The starting design is an antibody Fv modelled against an NTF2 fold immunity protein from Mucilaginibacter.

Target sequence: MKYLTFAFLILLPLFGHSQKRTLLGPKVAMDELKEALTNKKDKQVNVDKVISDKQTAIAVAEAILFKIYGKEQIINERPYEVYFVNDYWILNGTLPEKMLGGCFLIVLSAKDGKVVRLTHYK

Starting design: VH: QVQLLESGAVLARPGTSVKISCKASGFILSESAIHWVKQRPGQGLEWIGGNSLIRDKKMYDPKFQGRVTITADTSTSTVFMELSSLRSEDTAVYYCARDDRGTLDYWGQGTLVTVSS VL: DIQMTQSPSSLSASVGDRVTITCKASQDIKNYLSWYQQKPEKAPKSLIYYAKRLEDGVPSRFSGSGSGTDYTLTISSLQPEDFATYYCLQQFGAPSTFGGGTKVEIK

Backbone model:
């Protein structure tokens, strides 16, 4: 009892205390948004695609889908159908043969990650 | 706003058939599933079958599979249920209902079918 | 087929009471369970979907709980308008099956 309590207190300060970060703040964030919306390319990374593989497409899709439709429901619609067509990722959920309901659909641009379509069929 | 409007009440003789319509509005039928539910007077709800138009799949309770046919006409946004070889125990209210991710979220008003000699 | 056993078949309760209705599935239905309220001569109304999610416009006194095979609908403080018959439905495996219903009578 005594030694466990002492060890717990020692570990907590070491993990929580050792790092400070410089924050740019909300004013800079608003300026960055304004610049991004005016299409200034000098601050854009030079890559062909931001979503360049299937695993990344699934991770992005799940981050969005879990929030909107609930994690448990989306996991129940695995395994997903995943297709790559003309620089778009198309993801559909699936259901067991004995179910009649629908599944999610999400379409993502591979180039910039834009959500082109997001729905759940009935 | 989502609506399901069923056809009117039917008086039928034993051995005949009935075809009930369910007109959908406020959503895209071809991307949906519609179920049919039976309720005899004073009794509980009983699932008959369903049609998932997006999955192009129909399923029926085996108790009805030989006598029930579920069809759809997406050009008129209408689903149909035909029940053949009518018997007195087919006297019931028949509901259509939309399936939304494991729930029947919108229901038709019900169609009373009365089978009498 | 997946059997749904709903209990009780009927109950009487006073306004303000906590009411609990249970449905037991013959196998794991992965939360594909919904709850419906039906008043006389009316179509059923969806209350709860995916075991725990409240439909829009349904009062917060209604809640769903459970997982696997055991599911519960709770009315935390019964109101006069809650007099109705309640049904569960599993949609995990066709044929979909309703519970037998619970008639809630006030008084």
């Amino acid at each position: 009892m005594k030694y466990l309590t002492f060890a717990f207190l020692i570990l907590l300060p070491l993990f929580g205390h050792s790092q400070k970060r410089t924050l740019l703040g909300p004013k800079v964030a608003m300026d960055e948004l304004k610049e991004a919306l005016t299409n200034k390319k000098d601050k854009q990374v030079n890559v062909d695609k931001v979503i360049s593989d299937k695993q990344t497409a699934i991770a992005v899709a799940e981050a969005i889908l879990f929030k909107i439709y609930g994690k448990e429901q989306i996991i129940n619609e695995r395994p997903y159908e995943v297709y790559f067509v003309n620089d778009y990722w198309i993801l559909n959920g699936t259901l067991p043969e004995k179910m009649l309901g629908g599944c999610f659909l999400i379409v993502l641009s591979a180039k910039d990650g834009k959500v082109v379509r997001l729905t759940h069929y009935k | 706003q989502v609506q399901l409007l069923e056809s009117g009440a039917v008086l039928a003789r034993p051995g005949t058939s009935v075809k009930i319509s369910c007109k959908a509005s406020g959503f895209i039928l071809s991307e949906s599933a519609i179920h049919w539910v039976k309720q005899r007077p004073g009794q509980g709800l009983e699932w008959i079958g369903g049609n998932s138009l997006i999955r192009d799949k129909k399923m029926y309770d085996p108790k009805f599979q030989g006598r029930v046919t579920i069809t759809a006409d997406t050009s008129t946004s209408t689903v149909f249920m035909e029940l053949s070889s009518l018997r007195s125990e087919d006297t019931a209210v028949y509901y259509c209902a939309r399936d939304d991710r494991g729930t029947l979220d919108y229901w038709g008003q019900g169609t009373l079918v009365t089978v009498s000699s | 087929d997946i059997q749904m056993t709903q209990s009780p078949s009927s109950l009487s309760a006073s306004v303000g009471d906590r009411v609990t209705i249970t449905c037991k599935a013959s196998q794991d239905i992965k939360n594909y369970l919904s709850w419906y309220q039906q008043k006389p001569e009316k179509a059923p109304k969806s209350l709860i979907y995916y075991a725990k999610r409240l439909e829009d416009g349904v009062p917060s006194r209604f809640s769903g709980s459970g997982s696997g095979t055991d599911y519960t609908l709770t009315i935390s403080s019964l109101q006069p308008e809650d007099f109705a018959t309640y049904y569960c439905l599993q949609q995990f495996g066709a044929p979909s099956t309703f519970g037998g219903g619970t008639k809630v009578e006030i008084k």

Binder residues carry H: for the heavy chain or L: for the light chain, and target residues have no prefix. Numbering is sequential along each chain and follows no antibody scheme.

CDR-H2 sits against the target loop from L95 to L100, with several heavy-chain side chains gathered around L100. CDR-H3 meets the C-terminal tail at H120 and K122, while CDR-L1 and CDR-L2 cover a helical patch containing E72, Q73 and N76. All the structures and interface effects described here are computed, with nothing measured experimentally.

Trial 1 is H:S32Y in CDR-H1, where the serine only grazes K122. The predicted effect is neutral, so the start remains the working design. The tyrosine rests against K122, but the salt bridge from H:D100 to that lysine disappears, as does the contact of H:H35 with L100. The like-charged H:R98 is also no longer close to K122, and these gains and losses may cancel.

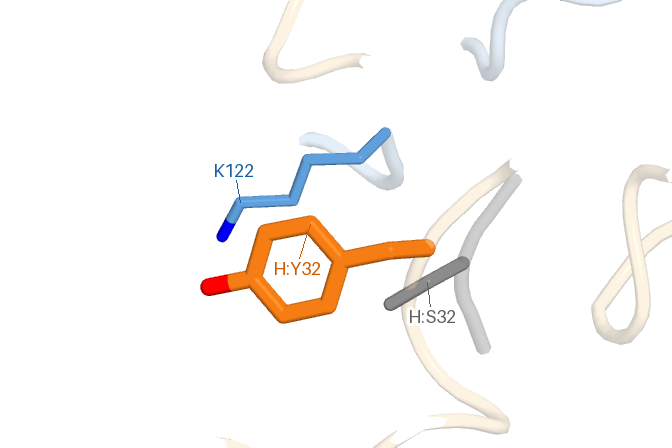
H:S32Y beside K122, with the old side chain in gray, the new one in orange and the target in blue. Here and below, any dashes link polar atoms that lie close in one sampled model; a bond that most other predictions lack is treated as absent in the text.

Trial 2, H:K57R, changes a CDR-H2 lysine that hydrogen-bonds to the E97 backbone and lies against E97 and L100. Predicted binding is about the same, and the lysine stays. Arginine keeps the E97 interactions and lets go of L100, so its larger charged group seems to offer nothing extra.

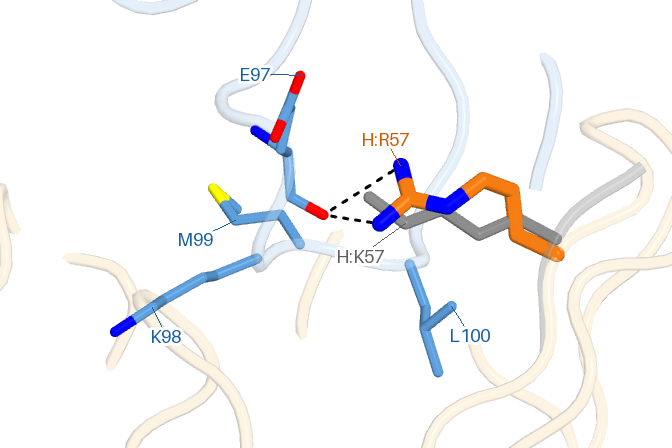
H:K57R with target residues E97 through L100.

Trial 3 combines H:D100Y, H:R101Y, L:Y32D and L:G93S. In CDR-H3, the aspartate pairs with K122 and the arginine touches H120. L:Y32 lies against N76 and M99, and L:G93 brushes K98. The combination is computed to be strongly unfavorable and is dropped. The variant cannot be placed reliably on the target. Removing a salt bridge and an aromatic contact together could be responsible, but no single mutation can be blamed.

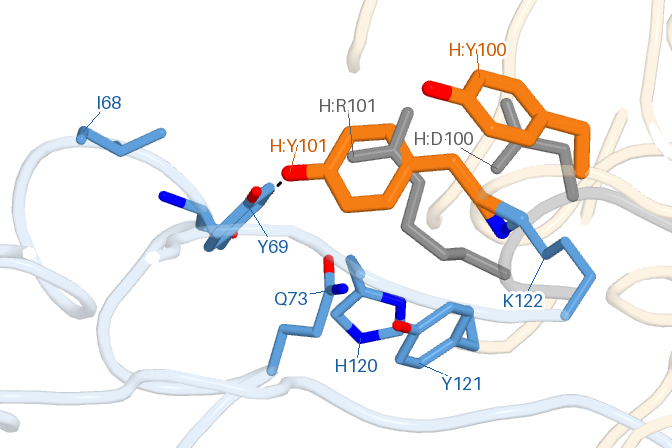
H:R101Y and H:D100Y, with target residues including Y69, Q73, H120 and K122.

Trial 4 is H:S52T in CDR-H2, whose serine touches L100 and hydrogen-bonds to its backbone. The variant is expected to bind about as well, and serine is retained. Threonine loses the hydrogen bond and only skims L100 and G101, while H:W47 comes into contact with L100. Either that packing compensates or the bond contributes little.

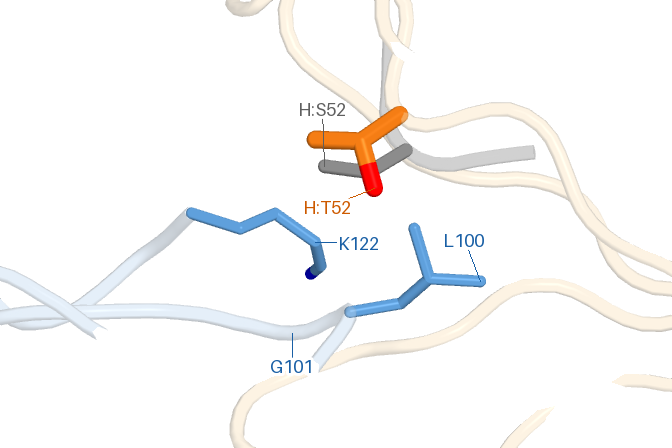
H:S52T with L100, G101 and K122.

Trial 5, L:Y50F, removes the hydroxyl from a CDR-L2 tyrosine that lies across E72 and Q73 and hydrogen-bonds to N76. The predicted effect is positive, and L:F50 enters the working design. The ring keeps its packing without the bond to N76, so the contacts alone do not explain the gain. Possibly the bond did not repay the cost of stripping water from the hydroxyl.

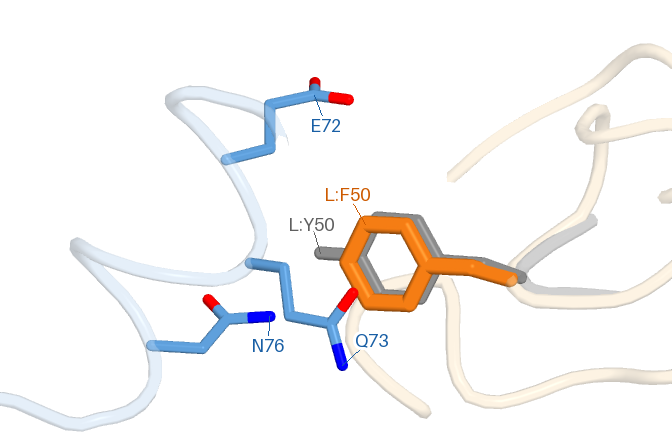
L:Y50F with E72, Q73 and N76.

Trial 6 is L:S96Y in CDR-L3, where the serine makes no consistent target contact. This is computed to be neutral and is not adopted. The tyrosine is long enough to hydrogen-bond to the L100 backbone, but that addition apparently brings little on its own.

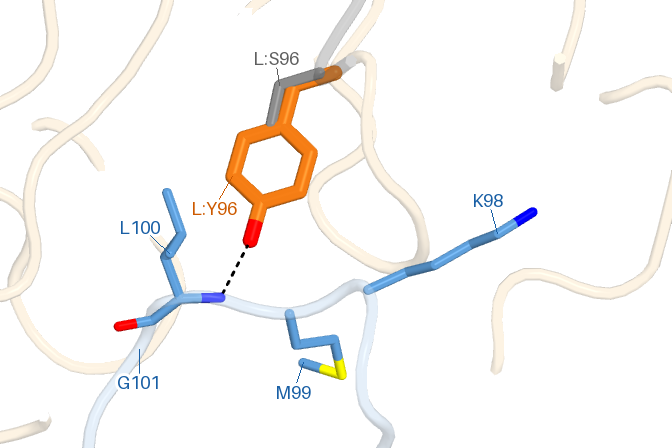
L:S96Y with target residues K98 through G101.

Trial 7, L:N31H, replaces a CDR-L1 asparagine that hydrogen-bonds to E72. Expected binding hardly changes, and the asparagine stays. Histidine makes only a glancing contact with E72, which suggests the original bond is worth little, as is common where water can substitute.

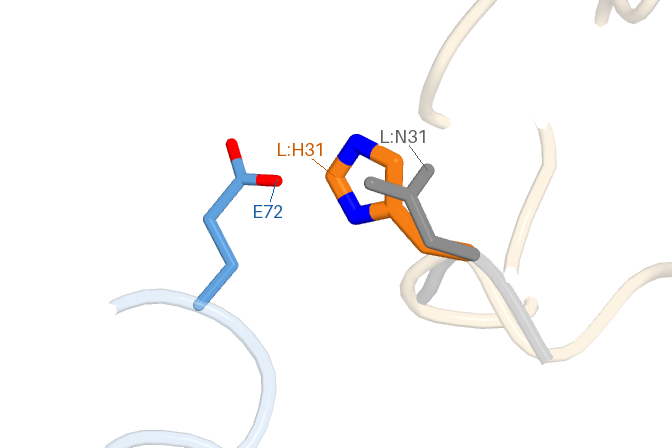
L:N31H beside E72.

Trial 8 is L:Y32W, enlarging the CDR-L1 ring that rests on N76 and M99. The variant is expected to be a weaker binder and is set aside. Tryptophan keeps those contacts and also reaches Q73 and L95, but the hydrogen bonds from H:S52 to the L100 backbone and from L:R53 to Q73 are lost. The bulkier ring may gain its packing by disturbing the surrounding fit.

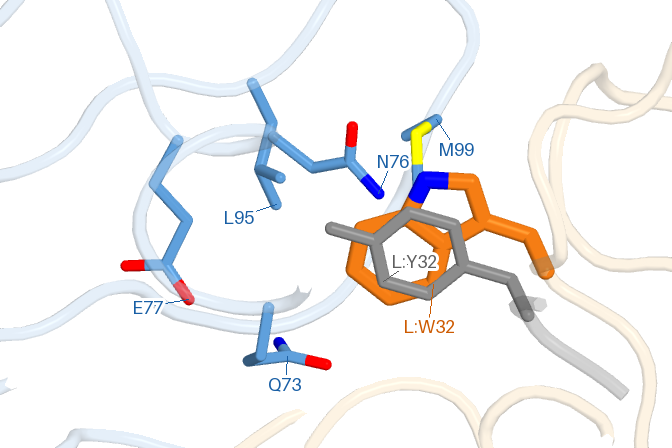
L:Y32W with Q73, N76, E77, L95 and M99.

Trial 9, H:G50V, adds a branched side chain in CDR-H2 where glycine just brushes L100. The predicted effect is strongly negative, so glycine stays. No dependable binding arrangement emerges. A plausible reading is that valine intrudes on the space L100 needs, or strains the antibody around it.

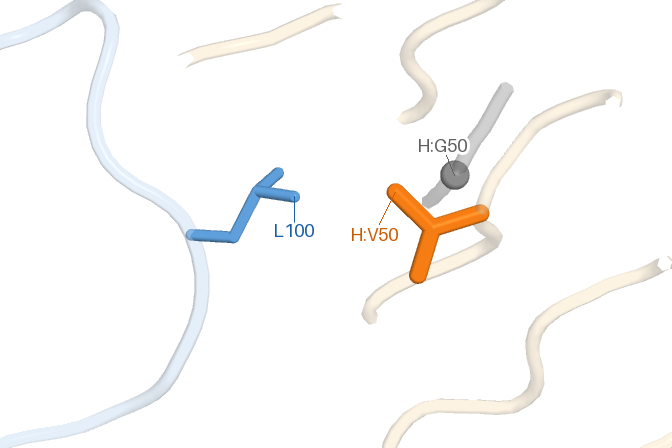
H:G50V beside L100.

Trial 10 is H:G102H, at a CDR-H3 glycine with no persistent target contact. The mutation is computed to be favorable and joins L:F50 in the working design. Histidine nestles against L95, M99 and G101 and hydrogen-bonds to the target backbone at L100 and G102. It probably fills unused space with a ring that can both pack and satisfy backbone polar groups, outweighing the loss of the bond from H:S52 to L100.

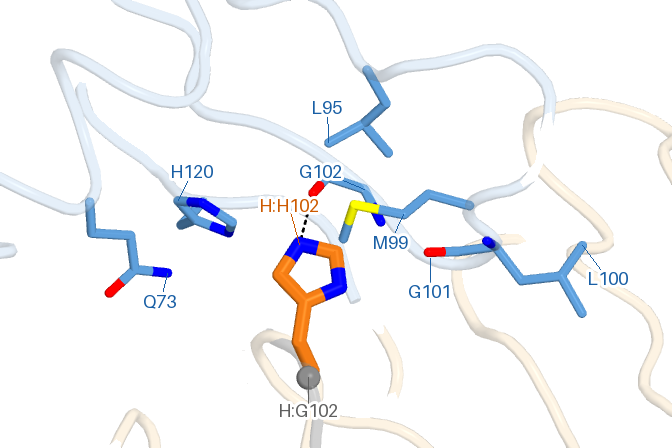
H:G102H with target residues including L95 and M99 through G102.

Trial 11 combines H:G50L, H:K57S, L:Y32G and L:R53L. Beforehand, H:G50 grazes L100, H:K57 touches L100 and bonds to the E97 backbone, L:Y32 covers N76 and M99, and L:R53 bonds to the Y69 backbone. A much weaker binder is expected, and the working design is unchanged. The modelled placement is too uncertain to give contacts. Crowding at H:50 would agree with trial 9, although the other mutations all remove interacting groups and could matter as much.

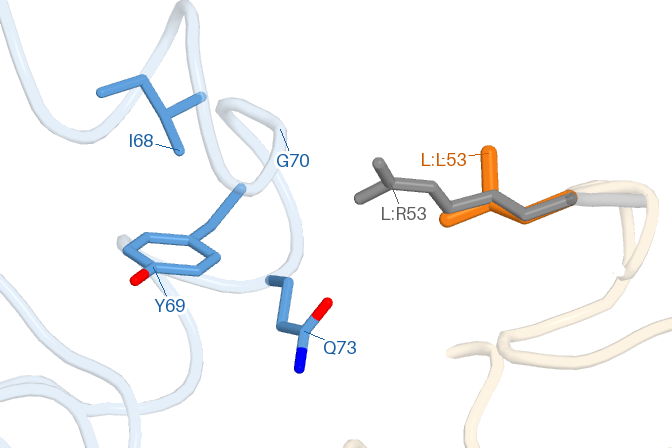
L:R53L, with the variant laid onto the earlier design's pose, beside I68, Y69, G70 and Q73.

Trial 12 combines H:S52N, H:I54Y, H:R101Y and L:S96Y. The old heavy-chain residues touch L100, Y121 and H120 respectively, while L:S96 has no regular partner. Together their predicted effect is positive, and all four enter the working design.

H:N52 and L:Y96 each lie against L100 and hydrogen-bond to its backbone, and H:Y54 leans on K122. H:Y101 spreads across Y69, Q73, E77, G102, C103 and H120, with a hydrogen bond to E77. Nearby, H:R55 leaves L95 and M99 for the K122 backbone, H:K57 bonds to the M99 backbone, H:D100 bonds to H120, and H:R98 is no longer near K122. The way H:Y101 links helix, loop and tail is a tempting explanation, but the gain belongs to the set, and L:S96Y was neutral when tried alone.

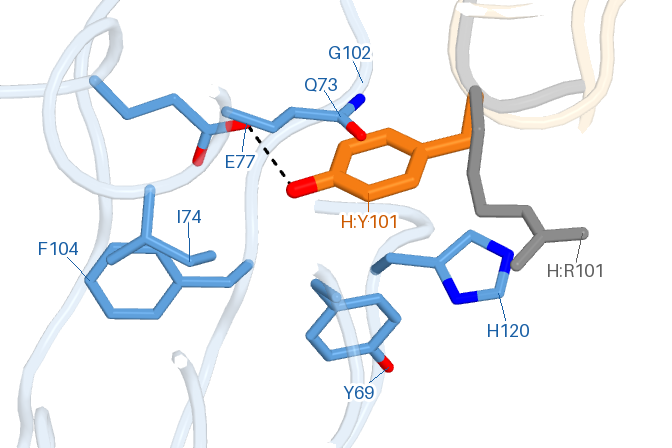
H:R101Y with target residues including Y69, Q73, E77, G102 and H120.

Trial 13 combines H:N52G, H:H102F, L:Y32M and the reversion L:F50Y. Going in, H:N52 holds L100, and H:H102 touches L95, M99 and G101 while bonding to the G102 backbone. L:Y32 rests on N76 and M99, and L:F50 on E72 and Q73. The set is computed to be highly unfavorable, and none of it is kept.

Glycine scarcely reaches L100, and phenylalanine retains only M99. Methionine preserves the packing on N76 and M99, while L:Y50 regains its bond to N76 but loses Q73. The whole Fv shifts, with H:E31 engaging the tail as H:R55 and H:K57 lose their backbone bonds to K122 and M99. A looser hold on the loop is a likely cause, though the individual effects cannot be separated.

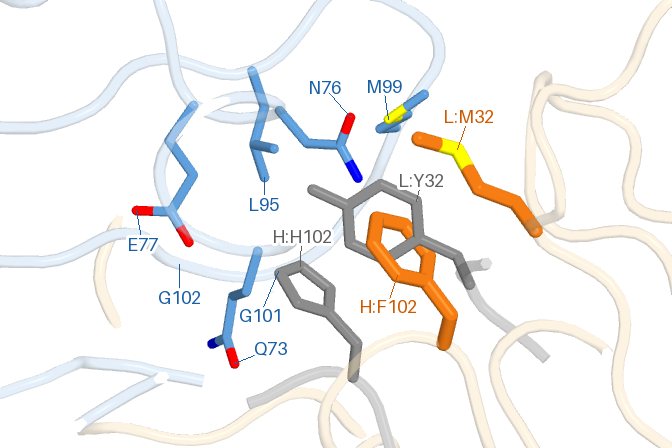
H:H102F and L:Y32M, with target residues including N76, L95, M99, G101 and G102.

Trial 14 is L:Y32Q, swapping the ring against N76 and M99 for a flexible amide. The variant is expected to be a far weaker binder, so tyrosine stays. Glutamine touches M99 but not N76, and hydrogen bonds rearrange elsewhere: H:R55 loses K122, H:K57 loses M99 and H:D100 loses H120, while H:N52 gains the K122 backbone and H:H102 gains Q73. Taken with trial 8, this suggests that tyrosine has the size and shape to span helix and loop without unsettling the rest.

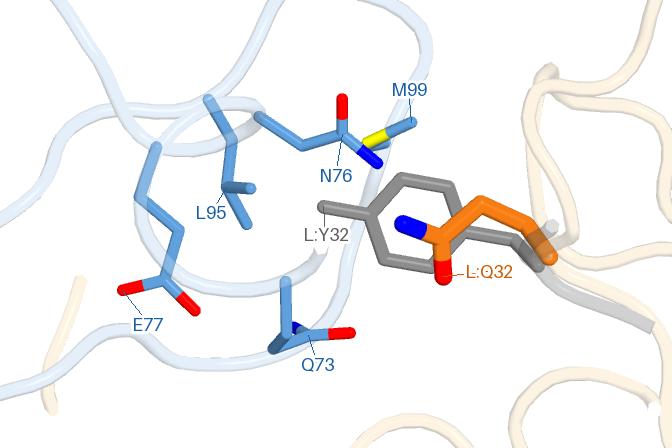
L:Y32Q with Q73, N76, E77, L95 and M99.

The best design overall is the one from trial 12, carrying H:S52N, H:I54Y, H:R101Y, H:G102H, L:Y50F and L:S96Y. It is expected to be a much stronger binder than the start, and its interface is predicted with confidence.

Final design: VH: QVQLLESGAVLARPGTSVKISCKASGFILSESAIHWVKQRPGQGLEWIGGNNLYRDKKMYDPKFQGRVTITADTSTSTVFMELSSLRSEDTAVYYCARDDYHTLDYWGQGTLVTVSS VL: DIQMTQSPSSLSASVGDRVTITCKASQDIKNYLSWYQQKPEKAPKSLIYFAKRLEDGVPSRFSGSGSGTDYTLTISSLQPEDFATYYCLQQFGAPYTFGGGTKVEIK

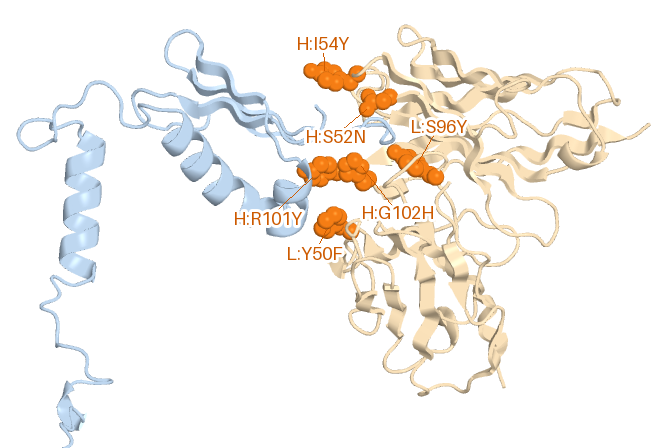
The final complex, with the target in pale blue, the binder in pale orange and the side chains that differ from the start as orange spheres.

For this target, the predictions favor a binder that surrounds L100 and offers hydrogen bonds to the backbone of its loop. H:H35, H:N52, H:K57, H:M59 and L:Y96 enclose the leucine, and a polar ring, histidine, at H:102 fits along the same loop. On the helical patch they favor phenylalanine at L:50 and tyrosine at L:32. Like H:H102, those choices are supported by single mutations. Tyrosines at H:101, H:54 and L:96 and asparagine at H:52 are favored only as a group.

The predictions argue against adding bulk at H:G50 and against replacing L:Y32 with either a larger ring or a flexible polar chain. They give little reward for an isolated hydrogen bond, and tend to prefer side chains that pack into available space while leaving the hold on both helix and loop intact.